Interviewer: The target is a 2OG-Fe(II) oxygenase from Pseudomonadota: MIEPQDYPFTLKRAVPDAFCNHVNALIQSNIDQFQGNQAGGARRFMKMDYVSPDGDQVLYAMKQKLAQHFDLGDYVVPPNLKDFVGYITEGGAIHPHTDADLPGRRHVRINVLVSQPGGCVPLMENMPIAVSVGDAWLNLASQVIHATTPVKGPGFRSAISFGYQIEPARGDAFFRVHQDWMKTVRGLAA

The starting minibinder is: MSFGEKFAEEQARAYVENLKSYPKEDLRTFVATSEAELAADFENLDEFELKSIKFYVEELKKYLEE

Predicted complex (target, then binder):
Amino acid sequence: MIEPQDYPFTLKRAVPDAFCNHVNALIQSNIDQFQGNQAGGARRFMKMDYVSPDGDQVLYAMKQKLAQHFDLGDYVVPPNLKDFVGYITEGGAIHPHTDADLPGRRHVRINVLVSQPGGCVPLMENMPIAVSVGDAWLNLASQVIHATTPVKGPGFRSAISFGYQIEPARGDAFFRVHQDWMKTVRGLAA
Amino acid sequence: MSFGEKFAEEQARAYVENLKSYPKEDLRTFVATSEAELAADFENLDEFELKSIKFYVEELKKYLEE
């Protein structure tokens, strides 16, 4: 695997340790509600209805702060894939995929890494990106094939994923930045 | 082979190249987990995902038999 690259849509130290602790405590407190997305049980997730003004205000405030940082503009919450928290145990991974748009929208996600034992490097169009615990990154979920490598070692690789359906023109502008980055890291001139 | 299938195959090969830094024993476990997912017929796996998993499992198996 090549050395992980700086991705243009990464925010280093996006959240304090207290936020990571909050999310990790949420996982442990709700462990029985997590559902598998892949056979074998190595990857589990829990969709959340309470990232809202009347629910978990720590998560809601962070969702809004990150949307403002990445300049997402106006958005709606995706009904088909809400905000979720997930964990992956040793040997598990996220396979290559995309996530669907709503009609007239672009599906993007902002992910925050809150624990990592080892491995499980995020891949954007198969390019490994540099992400550490406490970092956030914008994932152009419908436009960029994304995955992770397998988790190395015992423990949970955990992340919270905030979902947004944004204006198509804004999503397409982000995608052009992604495409230019890909050309640079692949050594191709446009 | 359709354009979509050729693209999935190319992406799966690139994915496998990222995994070759792992011990072969870990990759055997990952293949077994991936095969179990293919057999389970989860509602969350669309046609591209199913083909992608199938391609990278086949490619990993070739690598593991070297």
């Amino acid at each position: 695997m090549i050395e992980p690259q700086d991705y243009p849509f990464t925010l280093k130290r996006a959240v304090p340790d207290a936020f990571c602790n909050h999310v990790n405590a949420l996982i442990q407190s709700n462990i029985d509600q997590f559902q598998g997305n892949q056979a074998g049980g190595a990857r589990r997730f829990m969709k959340m209805d309470y990232v809202s003004p009347d629910g978990d205000q720590v998560l809601y405030a962070m969702k809004q702060k990150l949307a403002q940082h990445f300049d997402l503009g106006d958005y709606v919450v995706p009904p088909n894939l809400k905000d979720f928290v997930g964990y992956i145990t040793e040997g598990g991974a996220i396979h290559p995929h995309t996530d669907a748009d709503l009609p007239g929208r672009r599906h993007v996600r902002i992910n925050v890494l809150v624990s990592q034992p080892g491995g499980c490097v995020p891949l954007m169009e198969n390019m490994p990106i540099a992400v550490s615990v406490g970092d956030a990154w914008l994932n152009l979920a419908s436009q960029v094939i994304h995955a992770t490598t397998p988790v190395k070692g015992p423990g949970f690789r955990s992340a919270i994923s905030f979902g947004y359906q944004i204006e198509p023109a804004r999503g397409d502008a982000f995608f052009r930045v992604h495409q230019d980055w890909m050309k640079t890291v692949r050594g191709l001139a446009a | 082979m359709s354009f979509g299938e050729k693209f999935a195959e190319e992406q799966a090969r690139a994915y496998v190249e990222n995994l070759k830094s792992y011990p072969k024993e870990d990759l055997r476990t990952f293949v077994a987990t991936s095969e179990a997912e293919l057999a389970a017929d989860f509602e969350n796996l669309d046609e591209f995902e199913l083909k992608s998993i199938k391609f990278y499992v086949e490619e990993l198996k070739k690598y593991l038999e070297e």

Designer: Structures and outcomes alike are computed, not measured, with each effect judged by scoring a predicted interface.

Interviewer: What does Y15F+I53F do to the binder?

Designer: Predicted affinity falls. Binder F15 still lies against target P96, L123 and A147, but lacks the hydroxyl that bonds to the target's T148 backbone. Binder F53 stays on target H95, while binder E49 loses it. Either edit could be responsible.

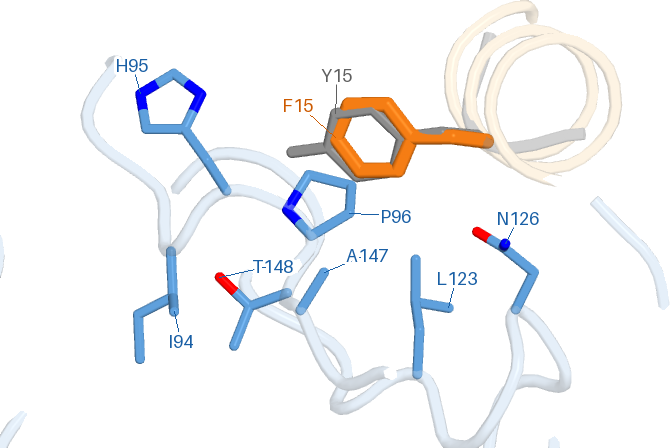
Y15F near target P96, L123 and T148, with the old side chain gray, the new one orange and target residues blue. The close-ups each come from a single predicted structure, whose polar contacts are dashed; the description keeps to bonds found in a majority of the models.

Interviewer: And N18V+F42A?

Designer: The predicted effect is negative. Valine cannot make binder N18's hydrogen bond to the backbone of target N126. The binder shifts, and its Q11 loses its bonds to that residue too. Binder position 42 has no lasting contact either way.

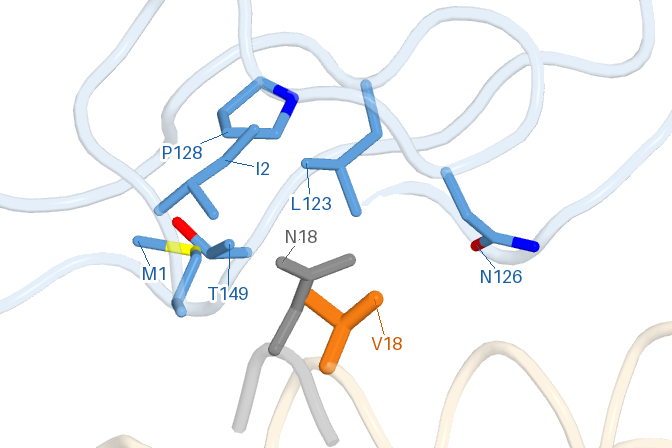
N18V beside target M1, L123 and N126.

Interviewer: How does Q11N+N18K+E37D fare?

Designer: Predicted binding is far weaker. Two edits replace hydrogen-bond partners of target N126, and the third shortens a side chain touching target Q38. The binder cannot be placed reliably, so its new contacts are unknown.

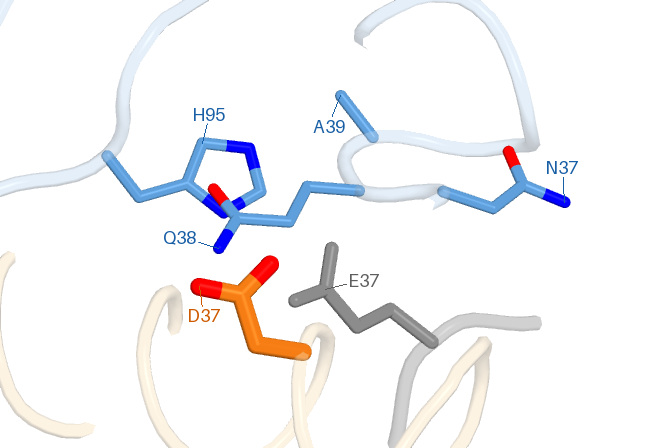
E37D near target N37, Q38 and A39.

Interviewer: What about F30Y+F42M?

Designer: Predicted affinity hardly moves. Binder Y30 covers target A93 and P150 as phenylalanine does, and binder M42 finds no stable partner. The starting design remains the current lead.

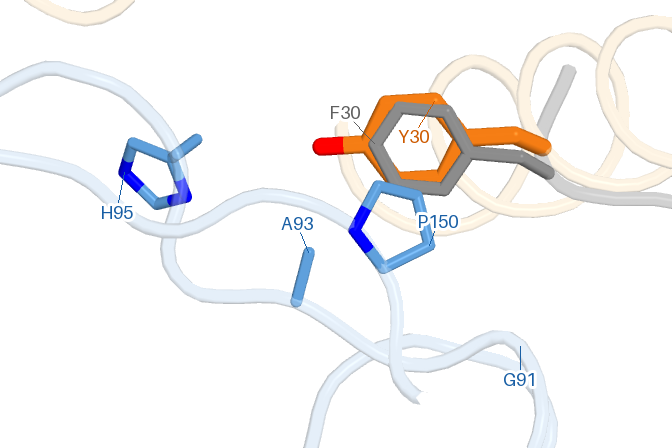
F30Y beside target A93 and P150.

Interviewer: What happens with Y22F+F48Y?

Designer: It is far inferior by the score. Without its hydroxyl, binder loop residue 22 loses hydrogen bonds to target T149 and the P150 backbone. Binder Y48 leaves target I145, and the shifted pose breaks binder Q11's bonds to target N126.

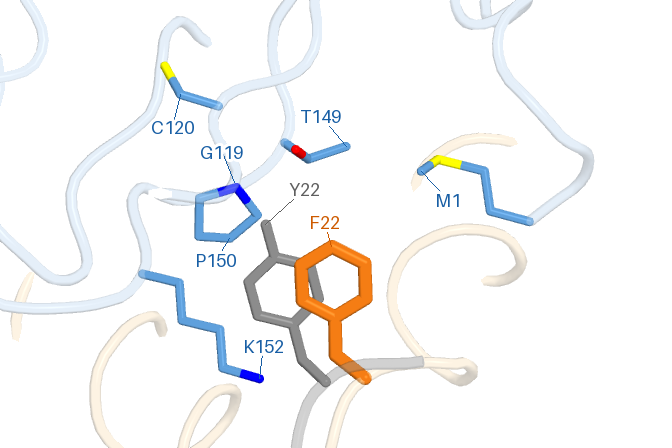
Y22F near target T149, P150 and K152.

Interviewer: And Q11R+A36F+F42T?

Designer: Predicted affinity falls steeply. Binder R11 retains target I145 but loses glutamine's hydrogen bonds to target N126. New contacts, including binder F36 against target G40, apparently fail to compensate.

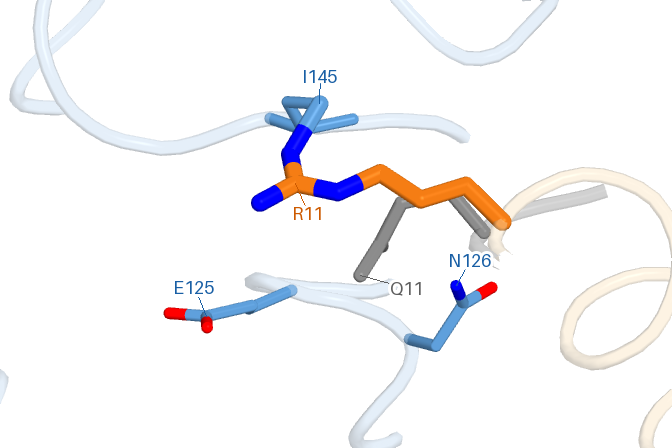
Q11R beside target E125, N126 and I145.

Interviewer: How about Y15H+S52M?

Designer: That candidate is computed to be strongly unfavorable. The smaller histidine keeps target P96 but loses L123, A147 and the T148 backbone bond, suggesting it underfills this patch. Binder M52 settles against target P96, though its own effect cannot be separated.

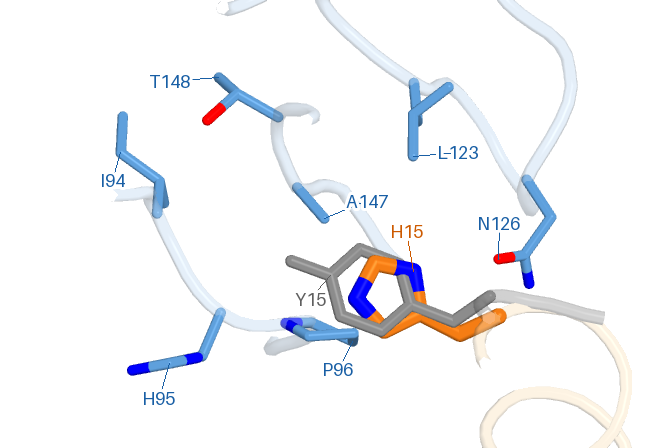
Y15H near target P96, L123, A147 and T148.

Interviewer: What comes of N18R+E37M?

Designer: The predicted effect is strongly negative. No dependable pose emerges. A long, charged arginine may fit poorly by the target's nonpolar M1 and L123, but that is conjecture, and the partner of target Q38 changes too.

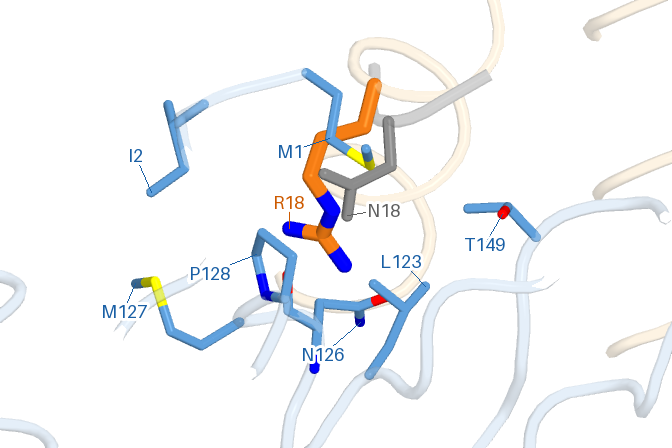
N18R laid onto the earlier design's pose, near target M1, L123 and N126.

Interviewer: And Y15F+L19K+L45R?

Designer: Predicted binding is much weaker, and the binder's placement is uncertain. The edits remove the hydroxyl that bonds to target T148 and swap two leucines for charged residues, one where the current lead touches target T149 and P150. Any of these might contribute.

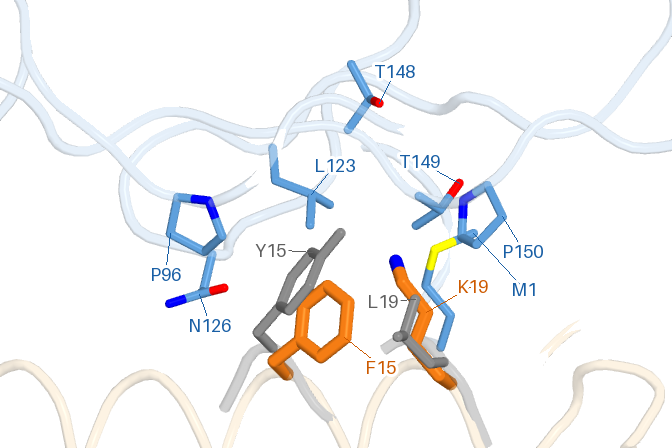
Y15F+L19K laid onto the earlier design's pose, near target T148, T149 and P150.

Interviewer: What does F42M+F48R give?

Designer: It is inferior by the score. Binder F48 rests on target I145, whereas arginine holds no lasting contact. F42M also appears in a neutral candidate, so the lost nonpolar contact is the likelier cause.

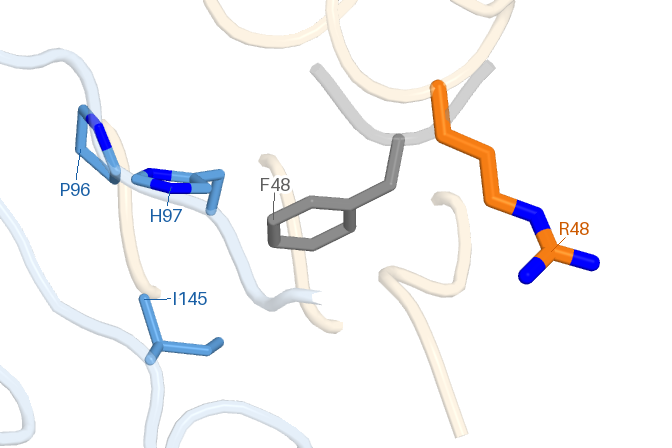
F48R near target P96, H97 and I145.

Interviewer: How does Q11S+N18S compare?

Designer: Predicted affinity falls sharply. Both serines only graze the target, and both positions lose their hydrogen bonds to target N126. Serine is polar but probably too short to reach.

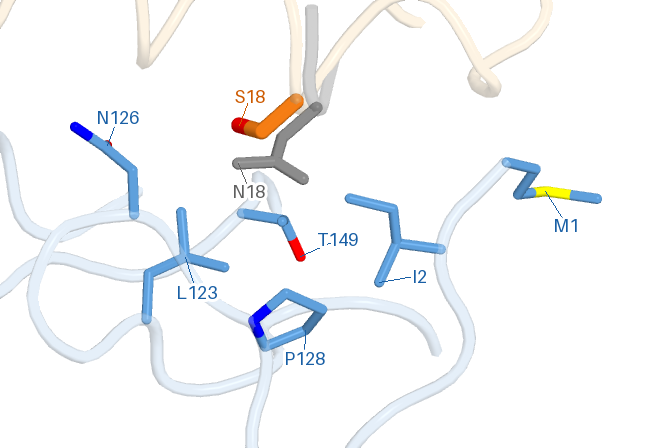
N18S beside target L123 and N126.

Interviewer: What about N18I+Y56D?

Designer: Predicted binding is stronger, and this becomes the current lead. Binder I18 gives up a hydrogen bond but lies against target M1 and N126. Binder D56, in the third helix, trades tyrosine's contact with target P96 for a hydrogen bond to H95, a natural partner for a carboxylate. The pose shifts, bringing binder F7 and Q11 onto target E125 and binder F30 onto target H95. Neither edit can be credited alone.

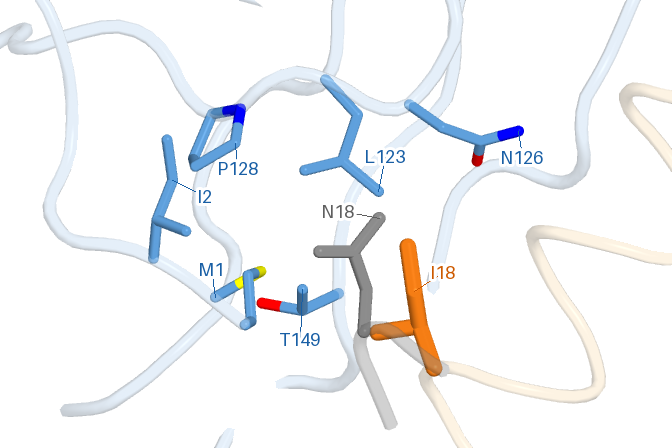
N18I beside target M1, L123 and N126.

Interviewer: And E43Y+I53S on that background?

Designer: The predicted effect is about neutral, so neither edit is kept. Binder residue 43 loses a hydrogen bond to target Q35 and a salt bridge to target K47, while binder S53 still touches target H95. New bonds from binder E37 to the target backbone at A42 and R43 may offset the losses.

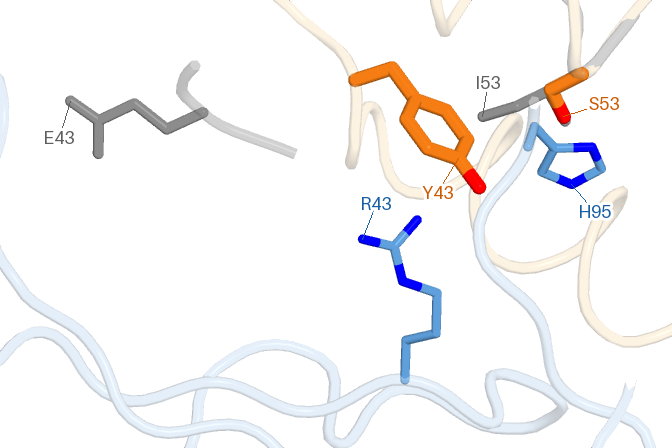
E43Y+I53S near target R43 and H95, with the old binder laid onto the new pose.

Interviewer: How does Y15G+D56Y fare?

Designer: It is computed to be highly unfavorable, with no trustworthy pose. Glycine removes the ring covering target P96, L123 and A147 and may loosen the first helix. The reversion also removes the aspartate that bonds to target H95.

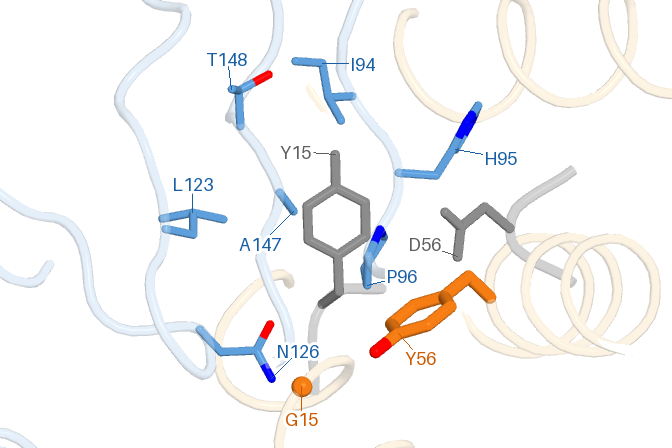
Y15G+D56Y near target H95, P96, L123 and A147.

Interviewer: What happens with G4F+T33V+A40F?

Designer: Predicted affinity rises, making this the current lead. Binder F4 reaches target I145, which glycine does not, and binder F40 meets target A39. Binder V33 loses threonine's bond to the target's G91 backbone but nestles against G41, A42 and G91. Added nonpolar contact plausibly helps, though no edit is isolated.

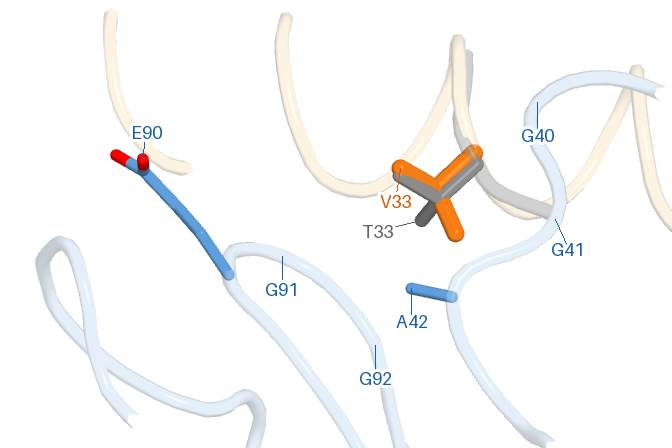
T33V beside target G41, A42 and G91.

Interviewer: And F3Y+Q11Y+D26E?

Designer: Predicted binding is weaker. Binder Y11 gains a hydrogen bond to target R186, and binder E26 a salt bridge to target K152, while binder Y3 stays unengaged. Losses may outweigh these gains: one bond from position 11 to target N126 goes, and binder F4 and F7 leave target I145 and E125, respectively.

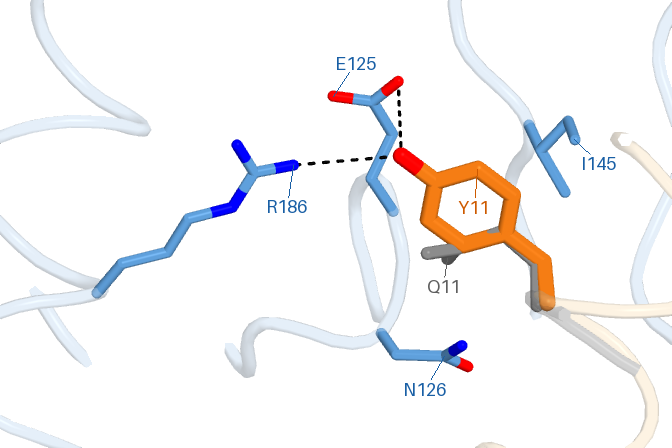
Q11Y near target E125, N126, I145 and R186.

Interviewer: What about F3Y+A8F+A12M?

Designer: It is about level by the score, so the current lead stands. Binder F8 reaches target P96 and I145, while the other two find no stable partner. Binder V33 and F40 lose target G41 and A39, perhaps cancelling the gain.

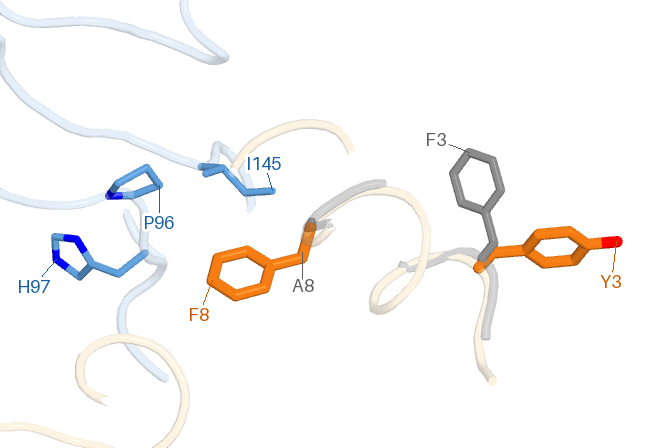
A8F+F3Y with target P96, H97 and I145.

Interviewer: How does F4S+Y15G+E43I compare?

Designer: The predicted effect is large and negative. Binder S4 loses target I145, and binder G15 gives up target P96, L123, A147 and the T148 bond. Binder position 43 has no lasting contact before or after, so losing the two rings is the likelier explanation.

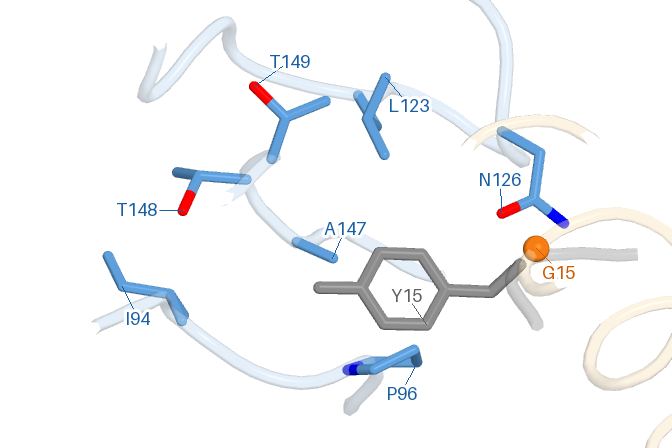
Y15G near target P96, L123, A147 and T148.

Interviewer: Which design is best overall?

Designer: The one carrying G4F+N18I+T33V+A40F+Y56D, which has a confidently modelled interface and stronger predicted binding than the start: MSFFEKFAEEQARAYVEILKSYPKEDLRTFVAVSEAELAFDFENLDEFELKSIKFDVEELKKYLEE

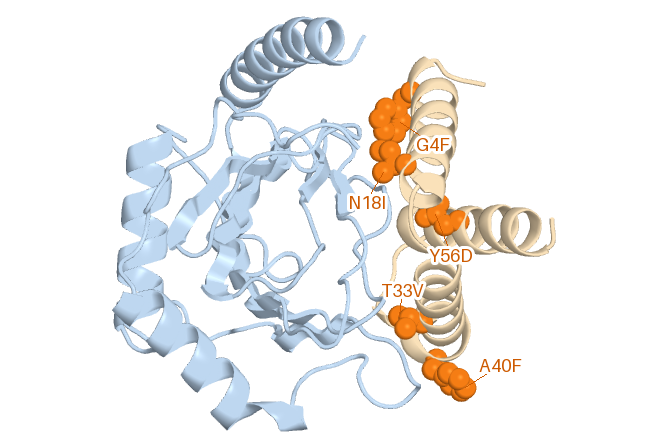
The final complex, with the target pale blue, the binder pale orange and side chains that differ from the start as orange spheres.

Interviewer: What does this target want from a binder?

Designer: The predictions favor nonpolar contact secured by well-placed hydrogen bonds, though grouped edits make each position's role an inference. They favor binder Q11 bonding to target N126, binder Y15 covering target P96, L123 and A147 while bonding to T148, and binder L19 and Y22 against target P150. Binder position 30 appears to accept phenylalanine or tyrosine.

The predicted gains come with binder I18 by target M1 together with binder D56 bonding to target H95, and with nonpolar F4, V33 and F40 on the binder facing the target's loops.

The predictions discourage replacing binder Y15 or Q11, removing binder Y22's hydroxyl, and placing positive charge at binder positions 18, 19 or 48. New contacts seem to offer little when established ones are lost without adequate replacement.